The target is a glyoxalase-like domain-containing protein from Butyricicoccus sp. Its binding site consists mainly of one face of a helix and the loop stretch that follows.

Target sequence: MTLSNIIALQTLESWQGFISKPADAILLGHNAAEIYFEEDDLDRFLVRLAAWPDIRYVHPLKKHRWGQRVVRFYDPDGHIIEVGENITTVVRRFLAGGMTVAQAAKRMDVPEAFIRSHREDAL

Starting binder, a 116-residue nanobody: QVQLVESGGGLVRTGGSLRLSCAASGSIASHLAMKWYRQAPGLQREWIATIAIDLENIYASSVEGRFTGSRENEETVYLYLNNLEPEDTAVYYCEVTNIDTADGYWGQGTQVTVSS

Predicted starting complex, target first:
């Protein structure tokens, strides 16, 4: 199964064959990598995540220094999944909270043009 | 801080029905999914149902079609146990996970016993 043009999923058995390694040399749950997604409505995602039975969090909801909220959890095979707010949502939240473009740019450590481009985006 | 109290357990015959309730107190308005688990003696705790305000209820395959959840309000949910079998004998727990801290809050459990 393929998740994208550059990412594929393998069974443990097929992976052993492809890399010529026994099962005990294939380490799951090693915390060394992640797959990152952005979510337009992170609050709704967090409710759906908490509704899953026996979800294993890497860490609970936290905020990066640039104001983006993120959560990390393990998939069933122990891969780390990160889900974060769409960055446009973060920009719009700072501006709606009363920051100027210059203030938001300084807060997020980005150029003012970056802020303006995400302020003016339309669907 | 959240406190959860289950009630409604008891002794019923095979084929019988019970209504369990889970009442939450504290600040849980943003965490609207209450989950039901059960634990039979000597077994691992088993998830059986999730009841959420903005999501459809979901059920484990072992109880789907026999158990139905409903929500009375933001703080109280019910689990209707129908067509009970001796294998349903367990302590039933409700649980809520704080979505900000990932802390789980559990009730003390209510015993359900199904006699043959």
């Amino acid at each position: 199964m393929t998740l994208s043009n550059i990412i594929a999923l393998q069974t443990l058995e097929s992976w052993q064959g492809f890399i010529s390694k026994p099962a005990d040399a294939i380490l799951l749950g090693h915390n060394a990598a992640e797959i990152y997604f952005e979510e337009d409505d992170l609050d709704r995602f967090l409710v759906r995540l908490a509704a899953w039975p026996d979800i294993r969090y890497v860490h609970p909801l936290k905020k990066h220094r640039w104001g983006q909220r993120v959560v990390r959890f393990y998939d069933p095979d122990g891969h780390i999944i990160e889900v974060g707010e769409n960055i446009t949502t973060v920009v719009r939240r700072f501006l709606a909270g009363g920051m100027t473009v210059a203030q938001a740019a300084k807060r997020m450590d980005v150029p003012e043009a970056f802020i303006r481009s995400h302020r003016e985006d339309a669907l | 801080q959240v406190q959860l109290v289950e009630s409604g357990g008891g002794l019923v015959r095979t084929g019988g029905s019970l209504r369990l309730s889970c009442a939450a107190s504290g600040s849980i308005a943003s965490h609207l999914a209450m989950k039901w688990y059960r634990q039979a003696p000597g077994l691992q705790r088993e998830w059986i149902a999730t009841i959420a305000i903005d999501l459809e209820n979901i059920y484990a395959s072992s109880v789907e079609g026999r158990f139905t959840g409903s929500r009375e309000n933001e703080e109280t949910v019910y689990l209707y146990l129908n067509n009970l079998e001796p294998e349903d004998t367990a302590v039933y727990y409700c649980e809520v996970t704080n979505i900000d801290t990932a802390d789980g809050y559990w009730g003390q459990g209510t015993q359900v016993t199904v006699s043959s």

On the target, the helix presents Asp43, Arg44, Leu46, Val47, Arg48, Ala50 and Ala51, the loop adds Trp52, Pro53, Tyr57, Pro60 and Leu61, and a strand supplies Arg69. Numbering runs sequentially along each chain, without an antibody scheme, and every change is made in the binder. All structures and binding outcomes here are predicted, not measured.

Q: Lys35 in CDR1 hydrogen-bonds to the backbone of target Ala50 and Trp52, while Asp100 in CDR3 grazes target Pro60 and Leu61. Imagine a version with K35R and D100W. How would its affinity compare?

A: Predicted affinity is lower than that of the starting design. No reliable pose emerges. Arginine may fit the lysine's backbone partners poorly, but the two changes cannot be separated.

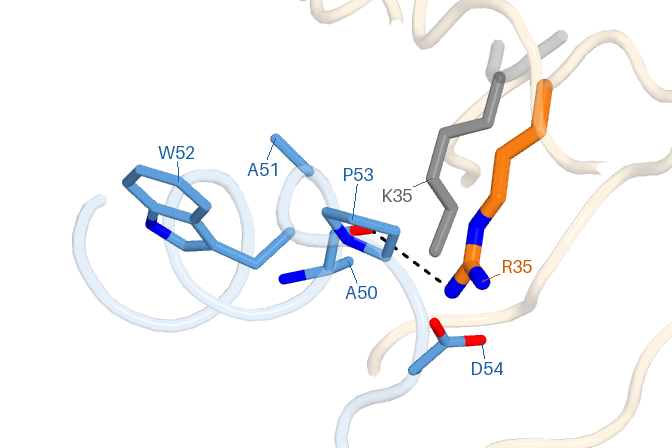
K35R beside target Ala50 to Asp54, with the old side chain gray, the new one orange and target residues blue. Throughout, dashed lines are the polar contacts of just the one model drawn; some don't hold up in repeat predictions, and the text doesn't count them.

Q: Is there any binding penalty from K35V alone, which replaces the lysine bonded to target Ala50 and Trp52?

A: Yes, a penalty is predicted, and the pose is uncertain. The likely reason is that valine's short hydrocarbon side chain cannot donate hydrogen bonds.

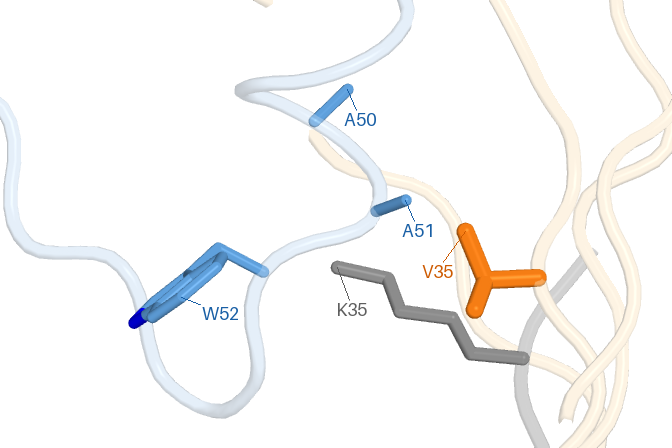
K35V near target Ala50, Ala51 and Trp52.

Q: Ile58 in CDR2 lightly brushes target Ala51. I need a binder at least as good as the starting design. Does I58A clear that bar?

A: Yes, it roughly matches it in predicted binding, though without a dependable pose. The isoleucine probably contributes little. The starting design remains the best design so far.

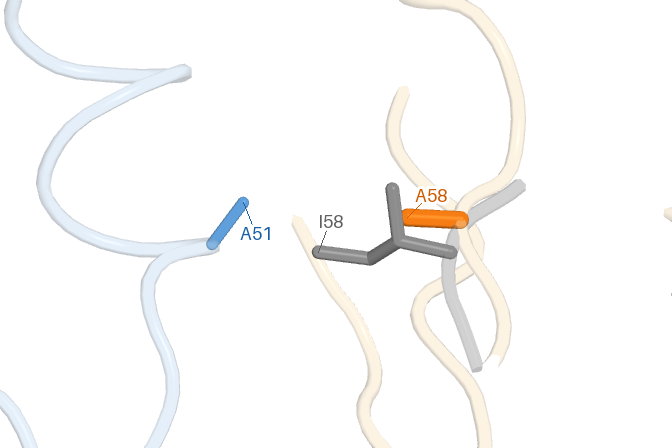
I58A next to target Ala51.

Q: Leu55 in CDR2 rests against target Arg48, and Thr97 in CDR3 just reaches target Ala50 and Tyr57. Following L55Y and T97N, how does binding compare?

A: This design is predicted to bind worse. Its placement is unresolved, so the contacts offer no explanation, and either change could be responsible.

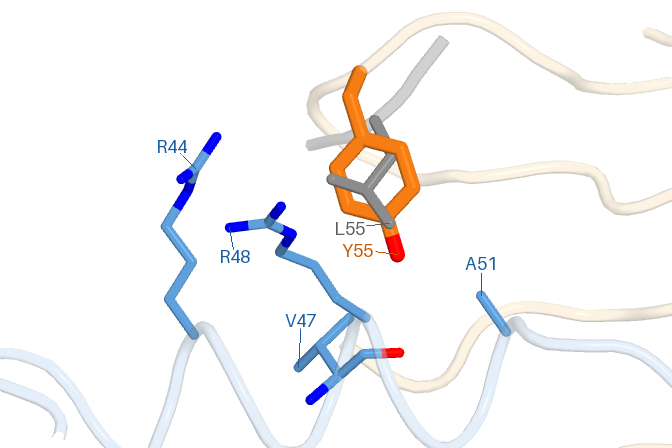
L55Y overlaid on the earlier design's pose, with target Arg44, Val47, Arg48 and Ala51.

Q: Thr50 in CDR2 sits against target Ala51 and hydrogen-bonds to its backbone. What is the net effect of T50N?

A: A net loss in predicted binding, with no trustworthy pose. Asparagine can also form hydrogen bonds, but its different reach and shape may keep it from bonding and packing at once.

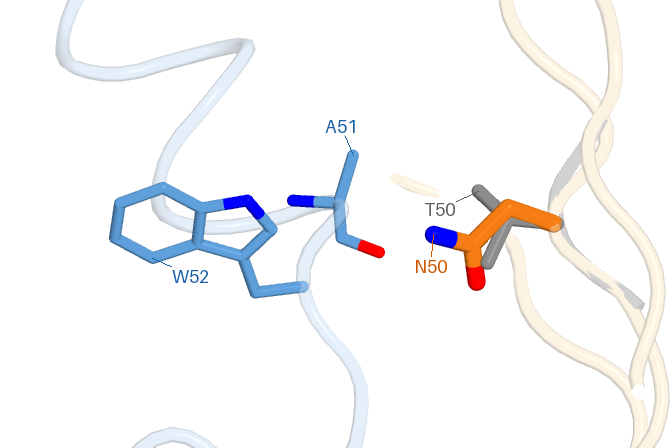
T50N overlaid on the earlier design's pose, with target Ala51 and Trp52.

Q: Consider L55F alone, at the leucine that leans on target Arg48. Is it worth making?

A: Probably, yes: a gain in binding is predicted. Phe55 keeps the contact with target Arg48 and adds Ala51. Its flat ring plausibly covers more of the helix, including the hydrocarbon part of the arginine. L55F is carried forward.

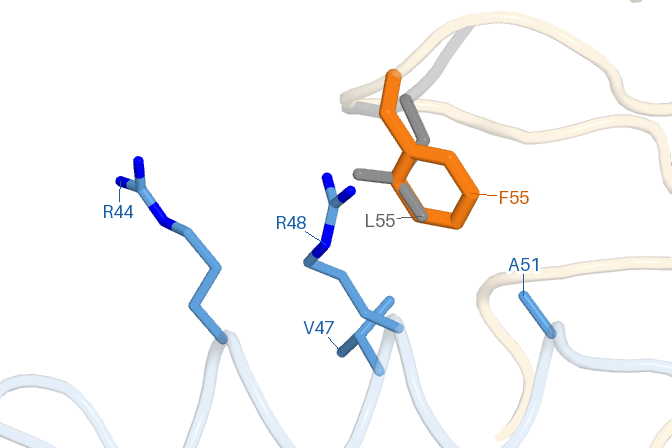
L55F among target Arg44, Val47, Arg48 and Ala51.

Q: Imagine a version that differs from the best design so far only by D100Y, where the aspartate skims target Pro60 and Leu61. How would its affinity compare?

A: Higher affinity is predicted. Tyr100 packs against target Leu46 and Leu61 and forms a backbone-to-backbone hydrogen bond with Leu61. A ring probably suits these leucines better than a charge does, and may settle the main chain into bonding position. D100Y is kept alongside L55F.

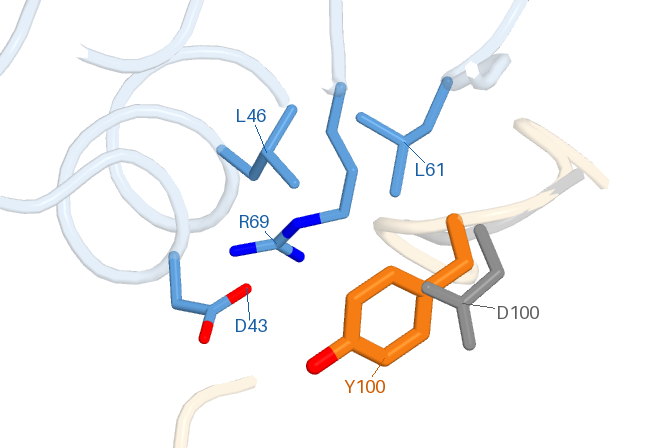
D100Y with target Asp43, Leu46, Leu61 and Arg69.

Q: Thr101 in CDR3 makes only glancing contact with target Pro60. Is there any binding penalty from T101V?

A: Yes, a large predicted penalty. Val101 grazes the same proline, so the contacts do not explain it. Valine resembles threonine in shape but lacks its hydroxyl, which might help support the CDR3 loop.

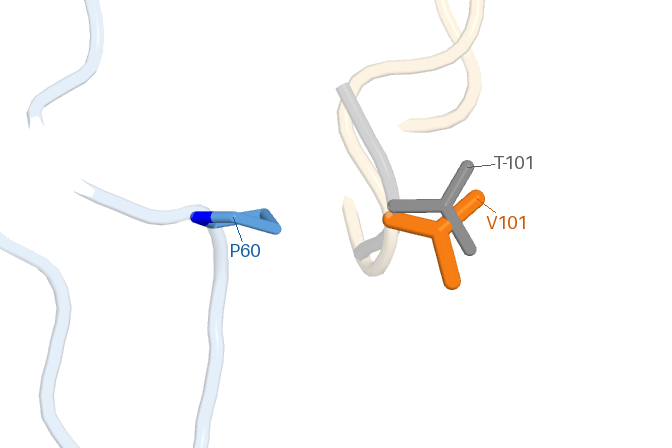
T101V beside target Pro60.

Q: In CDR3, Ile99 lies against target Leu46 and Val47, and Ala102 against target Tyr57. Does a design with I99F and A102G at least equal the best design so far?

A: No, its predicted binding falls far short, and its pose is unsettled. Phenylalanine may crowd the helix, or glycine may cost packing and loosen the loop; this pair cannot tell us which.

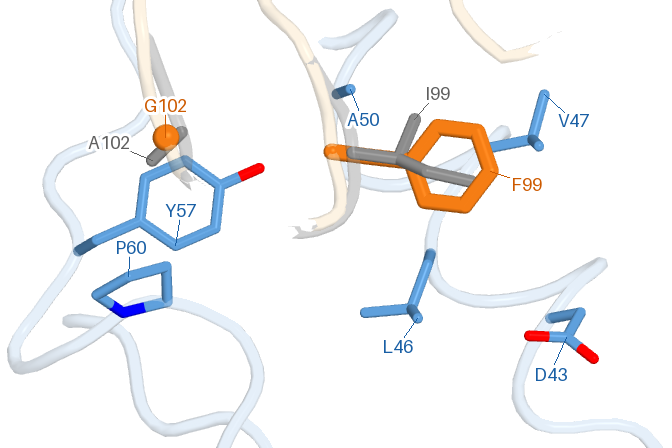
I99F and A102G with target Leu46, Val47, Tyr57 and nearby residues.

Q: Thr50 still packs and hydrogen-bonds at target Ala51. Following T50W, how does the binder compare with the best design so far?

A: It is predicted to bind far worse and cannot be placed with confidence. Tryptophan is probably too bulky. Together with T50N, this suggests a tight space suited to a small hydroxyl-bearing side chain.

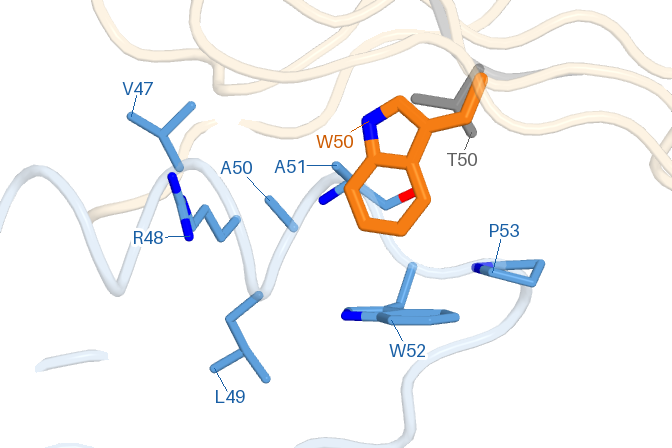
T50W overlaid on the earlier design's pose, with target Val47 to Pro53.

Q: Lys35 still bonds to the backbone of target Ala50 and Trp52. What is the net effect of K35S?

A: A large net loss in computed binding, with no clear pose. Serine is polar but probably too short. The arginine and valine designs also fit a need for lysine's long, slender reach and terminal amine.

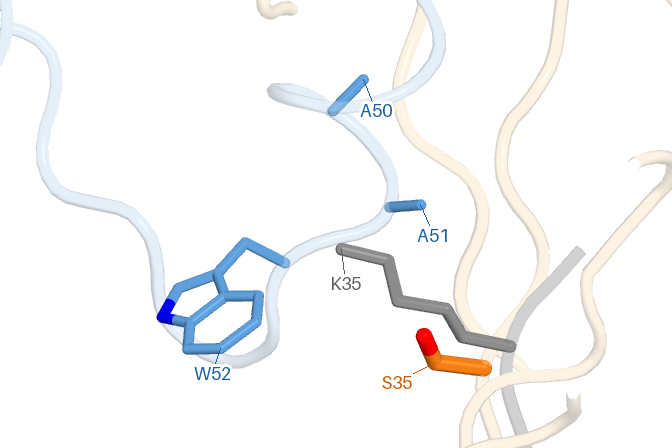
K35S near target Ala50, Ala51 and Trp52.

Q: Ala102 rests on target Tyr57. Is A102Y worth making?

A: Probably not; binding is predicted to fall sharply. Tyr102 contacts target Tyr57, His59 and Pro60, and binder Tyr100 gains a hydrogen bond to target Asp43. However, binder Lys35 and Tyr37 lose their hydrogen bonds to target Trp52 and Asp54 respectively, and binder Thr97 leaves target Ala50. The big ring may shift the whole binder, so more local contact need not mean a better fit.

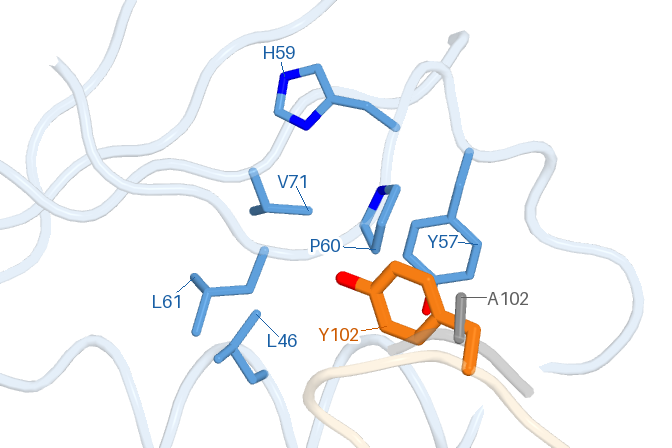
A102Y with target Tyr57, His59, Pro60 and their neighbours.

Q: In CDR2, Ala52 has no steady partner and Asp54 only approaches target Arg44 and Arg48. Imagine a version with A52L and D54E. How would its affinity compare?

A: Predicted affinity is higher than for the best design so far. Leu52 meets target Ala51, and Glu54 forms a salt bridge with target Arg44. Binder Phe55 trades target Ala51 for Arg44, while binder Thr97 loses target Ala50. Both longer side chains seem to close gaps, though neither can be credited alone. Both are carried forward.

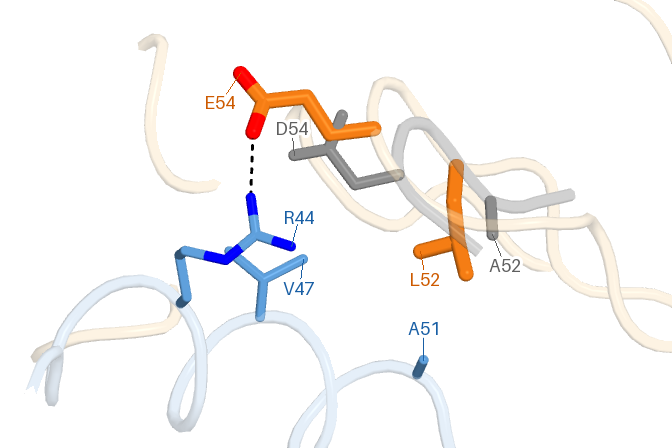
D54E and A52L with target Arg44, Val47 and Ala51.

Q: Ala33 in CDR1 touches target Ala51, while Tyr100 covers target Leu46 and Leu61 and bonds to the latter's backbone. Is there any binding penalty from A33Y with Y100I?

A: Yes, a heavy one is predicted, and no reliable pose results. Crowding at position 33, loss of the ring at position 100, or both could be the cause.

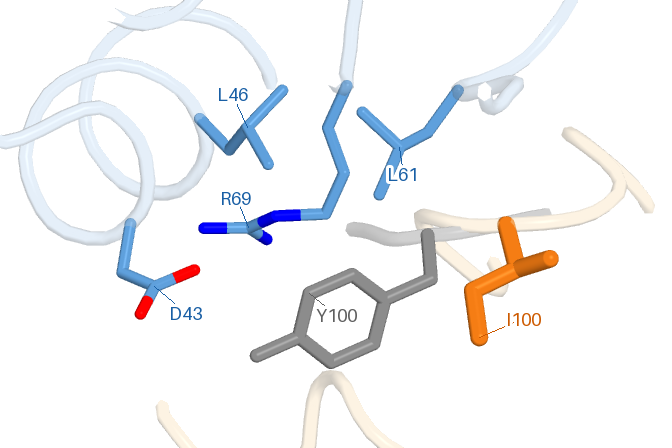
Y100I with target Asp43, Leu46, Leu61 and Arg69.

Q: Ala33 rests on target Ala51, which Ile58 only brushes, and Ala102 contacts target Tyr57 and Pro60. Does combining A33V, I58L and A102L at least equal the best design so far?

A: Yes, and it surpasses it in predicted binding. Val33 now packs against target Val47 and Ala50, Leu58 against target Ala51 and Trp52, and Leu102 against target Tyr57 and Pro60. Binder Tyr100 gains packing on target Asp43.

The hydrogen bonds from binder Lys35 to target Trp52 and from binder Tyr37 to target Asp54 disappear, so their loss alone is unlikely to explain the A102Y result. Better nonpolar packing probably compensates here, although the individual contributions are unknown. All three changes are kept.

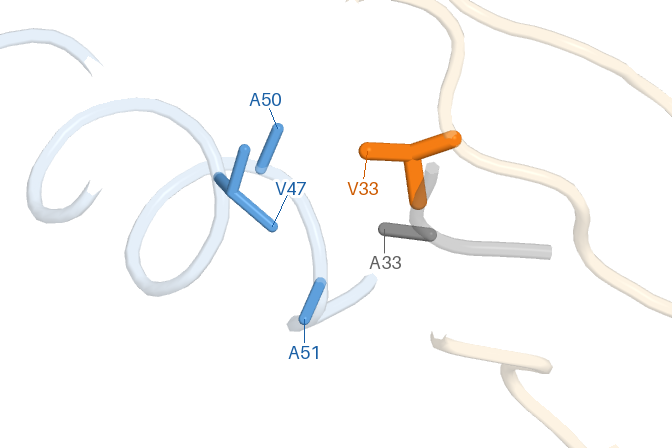
A33V beside target Val47, Ala50 and Ala51.

Q: Tyr100 now packs against target Asp43, Leu46 and Leu61, with hydrogen bonds to Asp43 and the Leu61 backbone. Following Y100K, how does binding compare with the best design so far?

A: It is predicted to be far worse. Lys100 retains only a faint contact with target Leu61. A positive charge near target Asp43 apparently cannot replace the ring's broad packing surface.

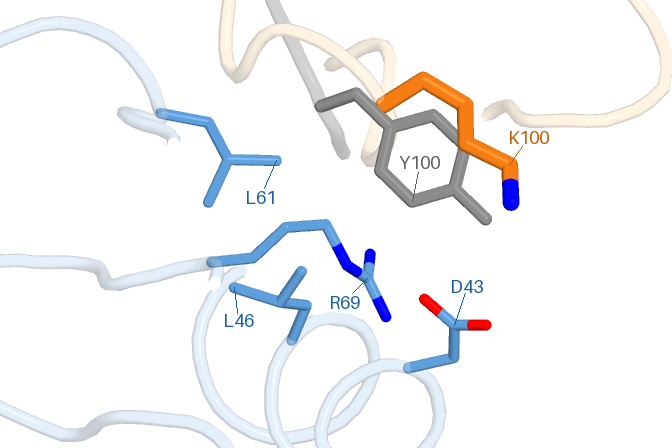
Y100K with target Asp43, Leu46, Leu61 and Arg69.

Q: Ile99 nestles against target Leu46 and Val47. What is the net effect of I99L?

A: A net loss in binding is predicted. Leu99 keeps both partners, but binder Tyr100 no longer packs against target Asp43. Isoleucine's branch near the backbone may help position its neighbour, which would also fit the design containing I99F.

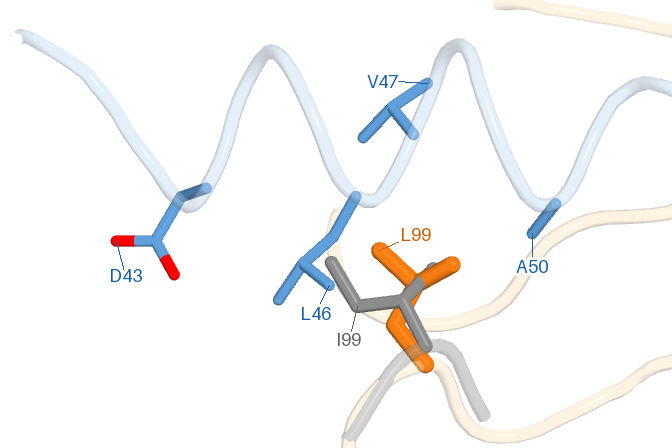
I99L with target Asp43, Leu46, Val47 and Ala50.

The best design overall carries A33V, A52L, D54E, L55F, I58L, D100Y and A102L. It is predicted to bind far better than the starting nanobody, and its interface is modelled with confidence.

Final sequence: QVQLVESGGGLVRTGGSLRLSCAASGSIASHLVMKWYRQAPGLQREWIATILIEFENLYASSVEGRFTGSRENEETVYLYLNNLEPEDTAVYYCEVTNIYTLDGYWGQGTQVTVSS

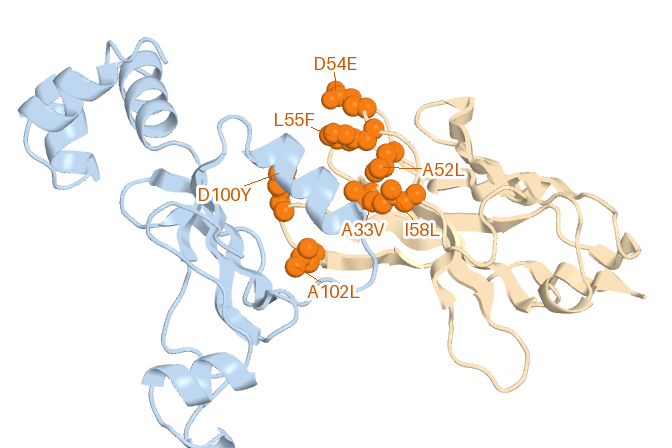
The whole final complex, with the target pale blue, the binder pale orange and side chains that differ from the start as orange spheres.

The predictions favor a binder that covers the target's helix with closely fitting nonpolar side chains: Val33, Leu52 and Leu58 around target Ala50 and Ala51, Phe55 across target Arg44, Val47 and Arg48, and Ile99 on target Leu46 and Val47. Aromatic Tyr100 bridges the helix and target Leu61, while Leu102 covers target Tyr57 and Pro60 and framework Trp47 meets target Pro53. The favored polar anchors are Lys35 and Thr50, bonded to the backbone of target Ala50 and Ala51, and Glu54, paired with target Arg44. Support for the choices at binder positions 33, 52, 54, 58 and 102 comes only from combined changes.

The predictions argue against replacing binder Lys35, enlarging Thr50, reshaping Ile99, giving up the ring of Tyr100, removing the hydroxyl of Thr101, or putting a side chain as large as tyrosine at position 102.